# Designing a minibinder against an HPt domain-containing protein

The target is an HPt domain-containing protein from Paracoccaceae.

Target sequence: MIRQPFNDISPDEADADLSQALGLAQAMFVELIVERIMAFEAYRKLASLSDQPQLEMAKIADIAHKISGVGATLGFGKAGALAAELDRAISDNPARLANPDYLKQVVDPRLEALLDELESLLDA

Starting binder: DEFKEEIKKIAEKFEKMAISLIKKNDLSKEDYIKLLISFYKALKAFAKKHNYPVSTKELIRLVRSVMKELRDDKEDTKEEKKFFKKIKKLQ

A model of the two together, with the target as the first chain:
Amino acid sequence: MIRQPFNDISPDEADADLSQALGLAQAMFVELIVERIMAFEAYRKLASLSDQPQLEMAKIADIAHKISGVGATLGFGKAGALAAELDRAISDNPARLANPDYLKQVVDPRLEALLDELESLLDA
Amino acid sequence: DEFKEEIKKIAEKFEKMAISLIKKNDLSKEDYIKLLISFYKALKAFAKKHNYPVSTKELIRLVRSVMKELRDDKEDTKEEKKFFKKIKKLQ
């Protein structure tokens, strides 16, 4: 039997309280998904209309960073991993954000993958 | 299909209205995002009021599809870039 630290450590009422708290955090994560999808789409559109797309891309990276920070812990590991890939593509390559080919070939596919995963979590 | 086409037309009208407000300096880039979220909420309320059975996933998928079509339309993109360029000049 394989045991996870949080789910299997305490067999008493504290274990039930932890499970309830985790469930509430998961519900909040899902509740934010719509707002985050809309923000991603909006910032991507604004970046396409901007002389300085790096500003909008930084906003995209900020949202992705928040998802990656909690995704695995809350049981949304695929979303967290995809968000981390998107964040790194933007945050680690600031000079490349001025290059439309980089945005189209590297950033956009990573954003699409994350958006597809976030969408899949709605009403599952 | 008729609901999907109606939502597409509403989304296109919304996008054109938002761009028009940006032209008038009545809408900031930050407010555009809030307006897009408000549009989604209004669309969800519209579907519920008319008892149209659409899930959150389906509605988001539809909105993403509209955004993709607007992004892939090079003629719309050129018009939008011309608009923002004019706005930049007036400032």

All structures and binding effects described here were computed, and none was measured.

## 1. Mutant K29A, L36V

Due to K29A and L36V, the predicted interaction was greatly reinforced, and this mutant became the baseline. Both mutations shortened side chains on binder helix 2. K29 had touched target L46 and formed a salt bridge with E56, whereas alanine met Y43. V36 kept target M38 but lost A42. Binder I22 and Y32 newly reached target L49 and K45, so the smaller residues may have let the helices settle closer.

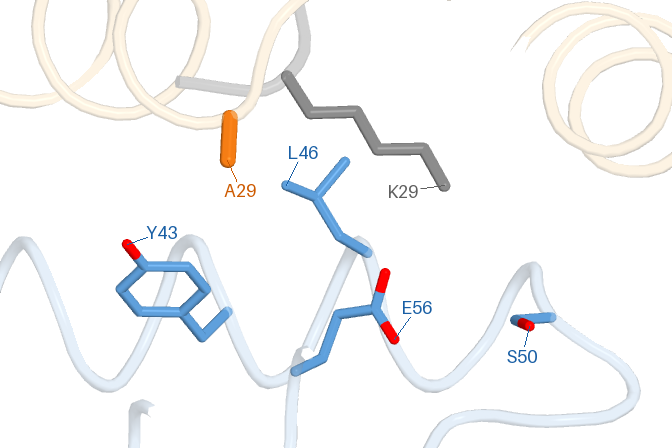
K29A (old side chain gray, new orange) is shown with target Y43, L46, S50 and E56 (blue). Throughout, dashed lines are the polar contacts of just the one model drawn; the description keeps to bonds found in a majority of the models.

## 2. Mutant L70S, T77L

Through L70S and T77L, the binder's predicted affinity fell sharply. On helix 3, S70 retained the backbone hydrogen bond to target K45 and added a side-chain one. On helix 4, L77 rested against target L49, which threonine had only grazed. Binder A29 lost target Y43, but the local gains left so large a decline unexplained.

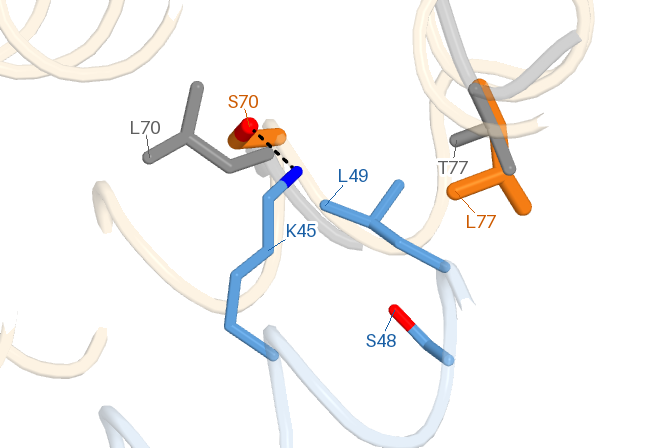
L70S and T77L are shown with target K45, S48 and L49.

## 3. Mutant K57Y, L70Y, R71M

K57Y, L70Y and R71M, all on helix 3, yielded a much looser binder in the prediction. Y57 stayed near target E119 and L122 but lost S120 and the backbone hydrogen bond to D123. Y70 only brushed target K45. R71 had formed a salt bridge with target E41, which uncharged methionine could not replace, and this was one plausible cost.

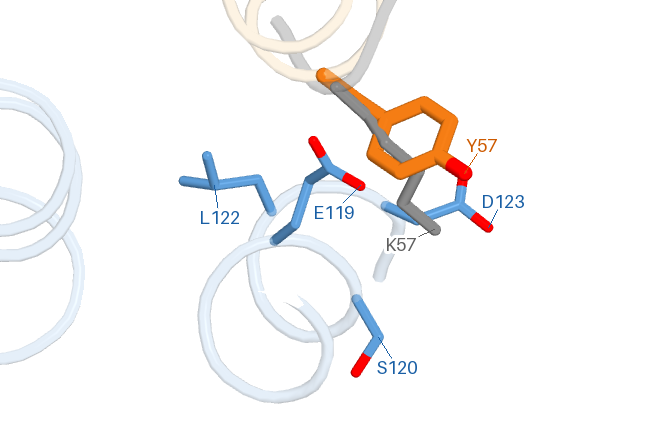
K57Y is shown with target E119, S120, L122 and D123.

## 4. Mutant I33V, K57Q

The I33V, K57Q mutant was set against the baseline, and its predicted binding was superior, so it became the new baseline. On helix 2, V33 kept isoleucine's contacts with target A39, A42 and Y43, while binder V36 gained A42. Q57 gave up the backbone bond to target D123 but hydrogen-bonded to the backbone of E119, S120 and L122. Carbonyls are left exposed where a helix ends, so glutamine's amide probably suited this spot.

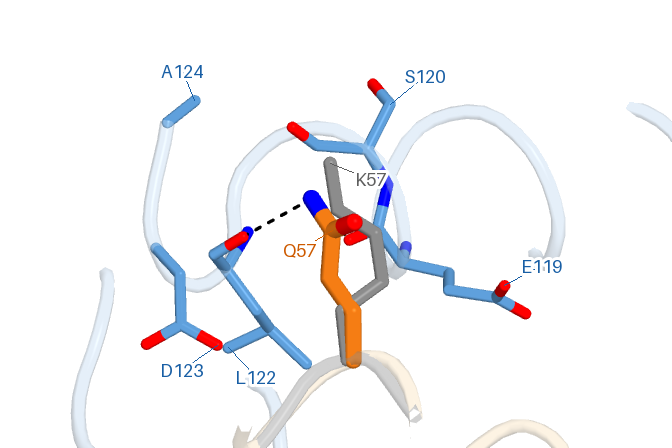
K57Q is shown with target E119, S120, L122, D123 and A124.

## 5. Mutant Q57N, L70S

With Q57N and L70S introduced, predicted affinity fell steeply. Asparagine carries the same amide as glutamine on a chain one carbon shorter. It touched target E119 and D123 but made none of glutamine's hydrogen bonds, suggesting that reach mattered. S70 lost the bond to target K45, and binder R71 lost its salt bridge with E41.

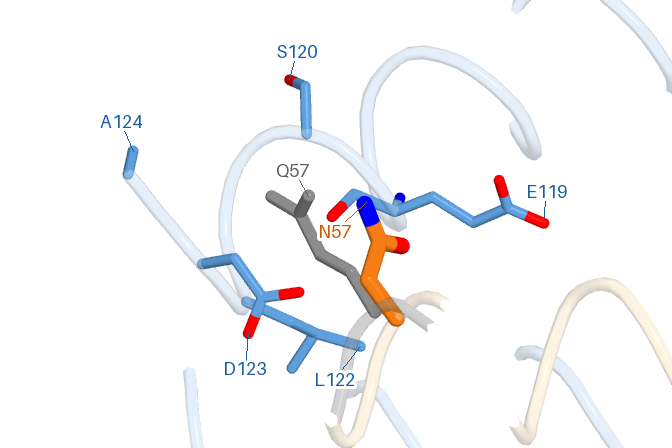
Q57N is shown with target E119, S120, L122, D123 and A124.

## 6. Mutant I22Y, R64G

Due to I22Y and R64G, the modelled interaction was severely undermined. R64, on helix 3, had lain against target I37 and L115 and formed salt bridges with E41, E112, D116 and E119. Glycine left this acidic patch without its main partner and also tends to destabilize helices, making it the likelier culprit. On helix 1, Y22 touched target L46 in place of L49.

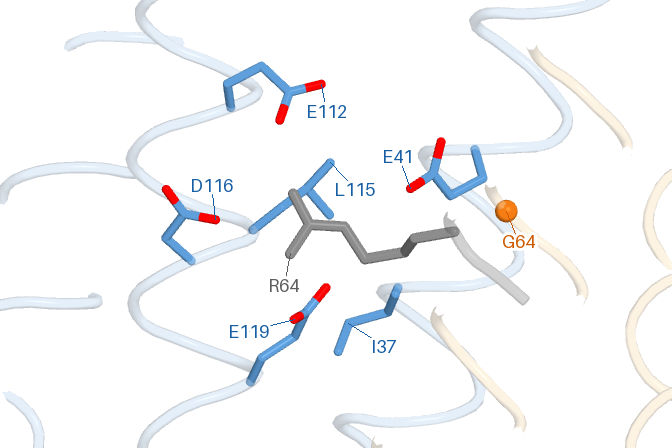
R64G is shown with target I37, E41, E112, L115, D116 and E119.

## 7. Mutant A29Q, Y32S

Through A29Q and Y32S on helix 2, predicted affinity dropped a long way. Q29 reached target Y43, L46 and K59 and hydrogen-bonded to E56, far more than alanine had done. However, Y32 had covered target A42, K45 and L46, and serine retained only L46. The lost nonpolar coverage may have outweighed the new contacts, or position 29 may simply have preferred a small residue.

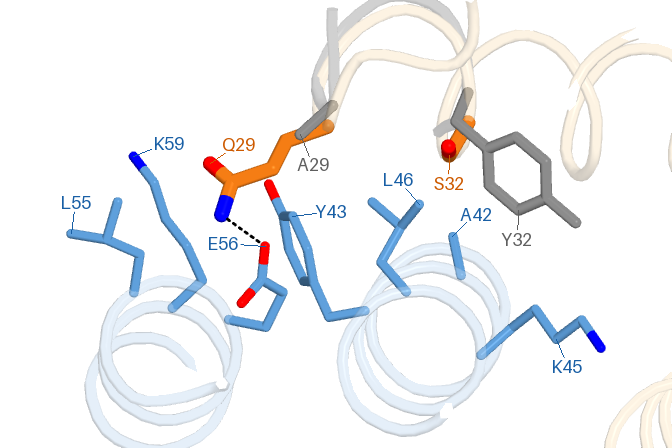
A29Q and Y32S are shown with target A42, Y43, K45, L46, E56 and K59.

## 8. Mutant E2K, R61K, V63F

E2K, R61K and V63F yielded a binder predicted to be looser than the baseline. Position 2 stayed away from the target, and K61 preserved arginine's salt bridge with target E119. On helix 3, F63 kept valine's contact with target M38 and extended to E41. Binder I22 lost target L49 and R71 lost K45, perhaps because the bulky ring shifted the fit.

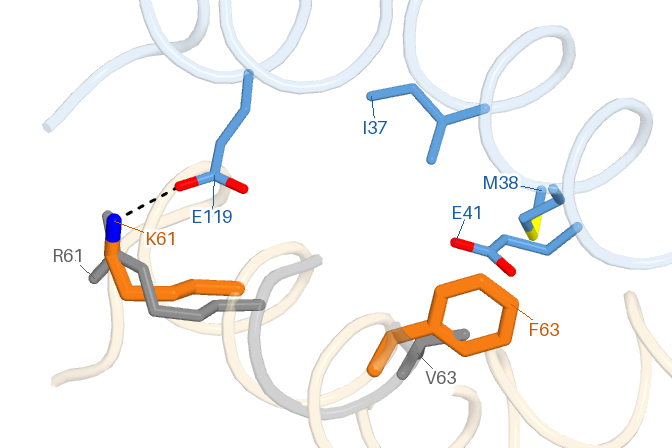
V63F and R61K are shown with target I37, M38, E41 and E119.

## 9. Mutant Q57K, V63F

The Q57K, V63F mutant was compared with the baseline, and its predicted binding was far inferior. F63 behaved as before, and the same binder I22 and R71 contacts disappeared. K57 bonded to target L122 and D123 but lacked glutamine's hydrogen bonds to the backbone of E119 and S120. The steeper decline than in mutant 8 hinted that glutamine was preferable here.

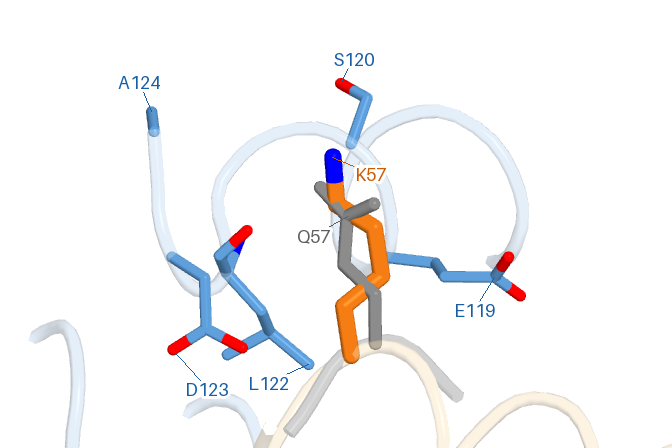
Q57K is shown with target E119, S120, L122, D123 and A124.

## 10. Mutant V63R, E80D, K85L

With V63R, E80D and K85L introduced, predicted affinity fell drastically. The complex could not be modelled reliably, so the new contacts were unknown. In the baseline, V63 had touched target M38, while E80 and K85 on helix 4 had formed salt bridges with target K45 and D51. A charge beside methionine, a shorter acid and a lost lysine were all possible liabilities.

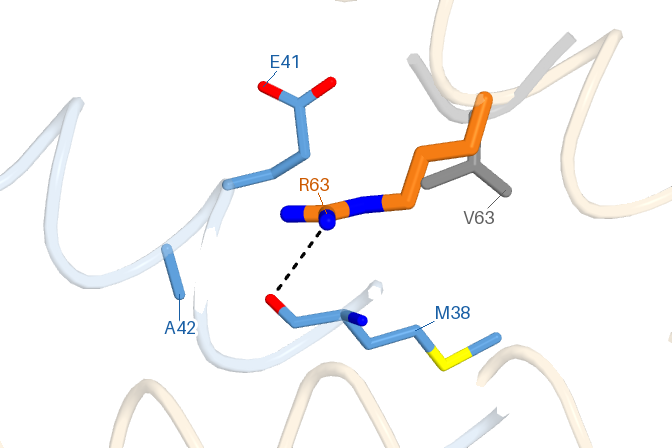
V63R is shown with target M38, E41 and A42.

## 11. Mutant I37K, V66I, D76T

Due to I37K, V66I and D76T, the predicted interaction was reinforced, and this mutant became the baseline. Binder I37, on helix 2, had touched target M38. Lysine's aliphatic stem kept that contact while its amine formed a salt bridge with target E35, a plausible source of the gain. Positions 66 and 76 had no lasting contact before or after. Binder S55 and Q57 also gained hydrogen bonds to the backbone of target D123.

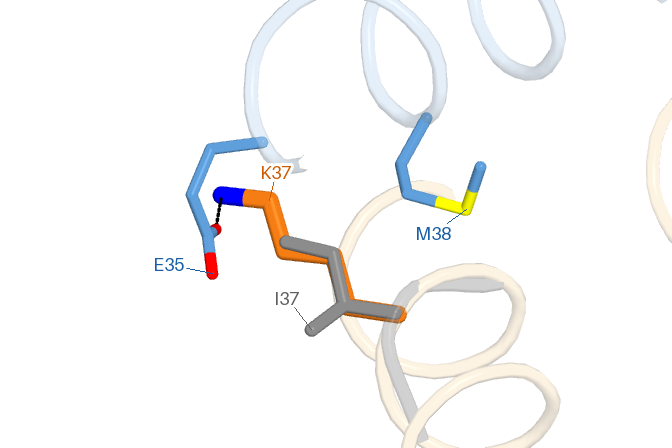
I37K is shown with target E35 and M38.

## 12. Mutant E15D, V63F

Through E15D and V63F, the binder's predicted affinity fell. D15, on helix 1, only skimmed target K45, where glutamate had made no stable contact. F63 again spanned target M38 and E41, and binder I22 again lost L49. Every mutant carrying F63 had fared worse, which implicated the ring, although it was never tested alone.

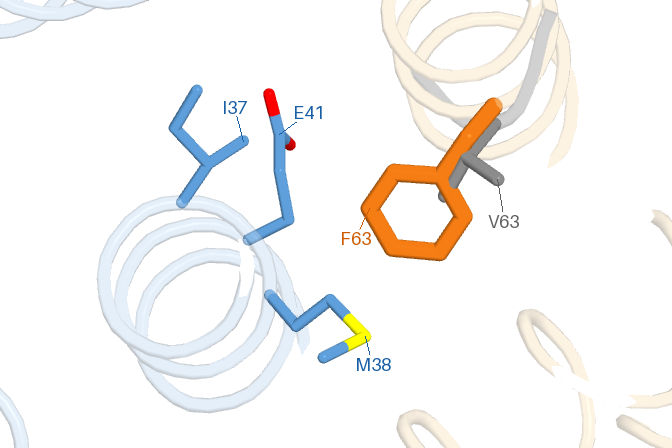
V63F is shown with target I37, M38 and E41.

## 13. Mutant K23R, K37I

K23R and K37I yielded a far looser binder in the model. Neither residue at position 23 engaged the target. Isoleucine at binder position 37 touched target E35 but lost the salt bridge and the contact with M38, and binder S55 lost its bond to D123. Since I66 and T76 remained, this reversal supported lysine as the useful part of mutant 11.

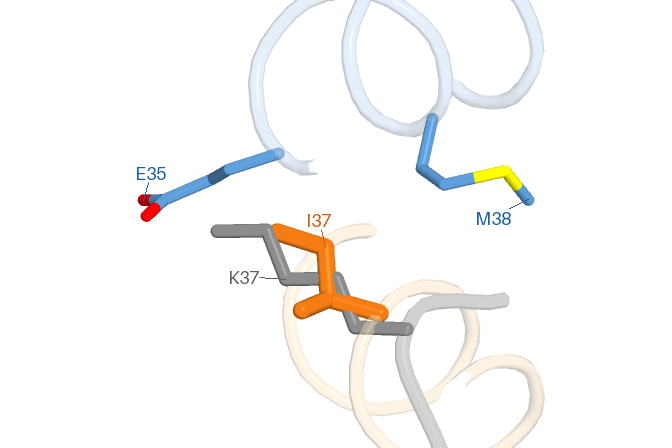
K37I is shown with target E35 and M38.

## 14. Mutant Y40I, T56Q, F84Y

The Y40I, T56Q, F84Y mutant was set against the baseline, and its computed binding was much inferior. On helix 2, Y40 had covered target V34 and M38, but isoleucine reached only M38. On helix 3, Q56 touched target V34 in place of L122. On helix 4, Y84 kept target L49 and S50, added L46 and hydrogen-bonded to E56. Those gains apparently could not offset the disturbance around V34 and L122.

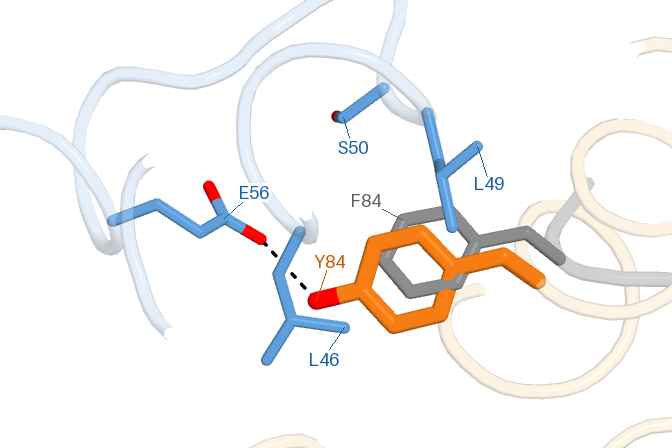
F84Y is shown with target L46, L49, S50 and E56.

## 15. Mutant E30L, E80Q

With E30L and E80Q introduced, predicted affinity fell markedly. Position 30, on helix 2, was marginal to the interface with either residue. Q80 still touched target L49, but a neutral hydrogen bond replaced the salt bridge with K45. Removing negative charge near target K45 and K59 may have been the cost. Binder V33 also lost target A39.

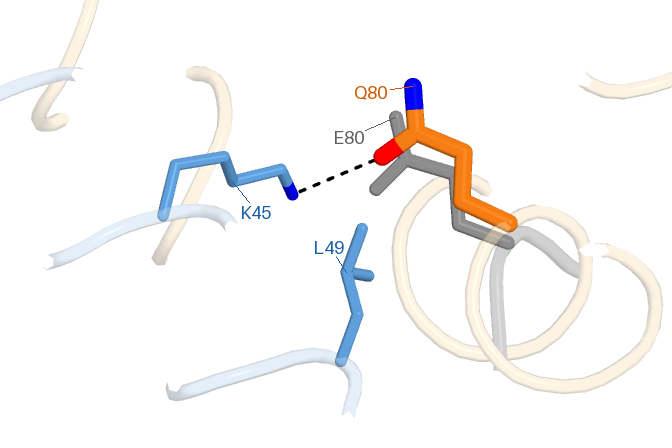
E80Q is shown with target K45 and L49.

## 16. Mutant K41R, R71E

Due to K41R and R71E, the predicted interaction was badly undermined. Binder position 41 remained outside the interface. R71 had formed salt bridges with target E41 and E112, despite lying near the positive R44. Glutamate made no lasting contact, probably because those acids repelled it. Together with mutant 3, this argued for a positive charge here.

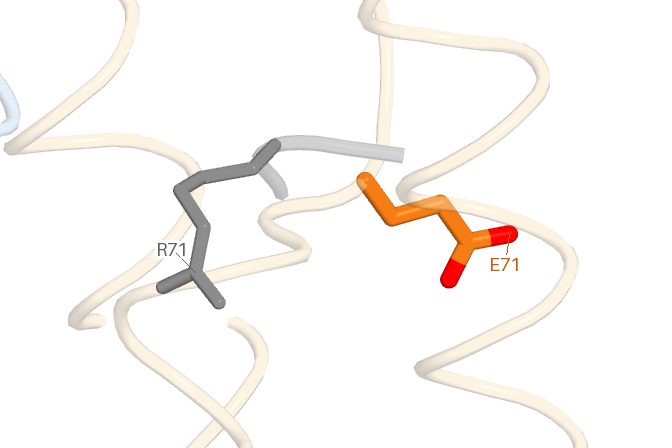
R71E is shown with the old binder overlaid on the new pose, with no target residue near enough to draw.

## 17. Mutant Y32L, L70Y

Through Y32L and L70Y the binder was modified, and its predicted affinity held roughly steady, so the baseline was kept. L32 covered target A42, K45 and L46 as tyrosine had, suggesting that nonpolar bulk mattered more than the ring. Y70 leaned against target K45 in place of the backbone hydrogen bond. Binder A29 gained target Y43, while V63 lost M38 and M67 lost K45.

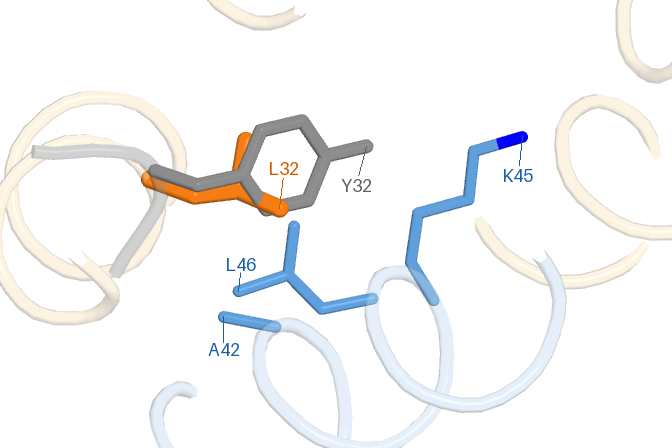
Y32L is shown with target A42, K45 and L46.

## The final design

The best design was mutant 11, which carried K29A, I33V, L36V, I37K, K57Q, V66I and D76T. It was predicted to bind far better than the starting binder, with a confidently modelled interface.

Final sequence: DEFKEEIKKIAEKFEKMAISLIKKNDLSAEDYVKLVKSFYKALKAFAKKHNYPVSTQELIRLVRSIMKELRDDKETTKEEKKFFKKIKKLQ

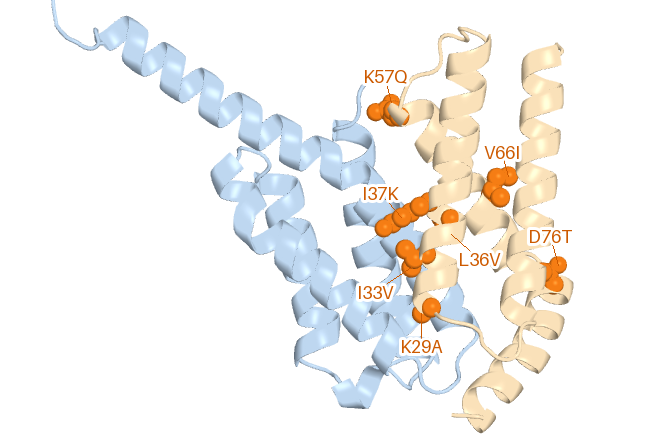
The final complex is shown with the target pale blue, the binder pale orange and side chains that differ from the start as orange spheres.

## What this target wants from a binder

Mutations always came in groups, so preferences at single positions remained inferences. Along the target surface formed by V34, M38, A39, A42, Y43 and L46, the predictions favored a close nonpolar fit. The binder supplied small residues at 29, 33, 36 and 63, tyrosine or leucine at 32, and tyrosine at 40. Binder I60 covered target V34, I37, M38 and L122, while I22 and F84 met L49.

Around that surface, the predictions favored complementary charge: binder K37 for target E35, R64 and R71 for the acidic patch around E41 and E112, a basic residue at 61 for E119, and E80 for K45. At binder position 57 they favored glutamine, whose amide reached the backbone near the target's C-terminus.

The predictions argued against bulky residues at binder position 63, serine at 32 or 70, shortening Q57, and removing the charges at 37, 64, 71 or 80. Extra contacts at one position often came with poorer predicted binding, so they favored preserving the fit of the whole interface.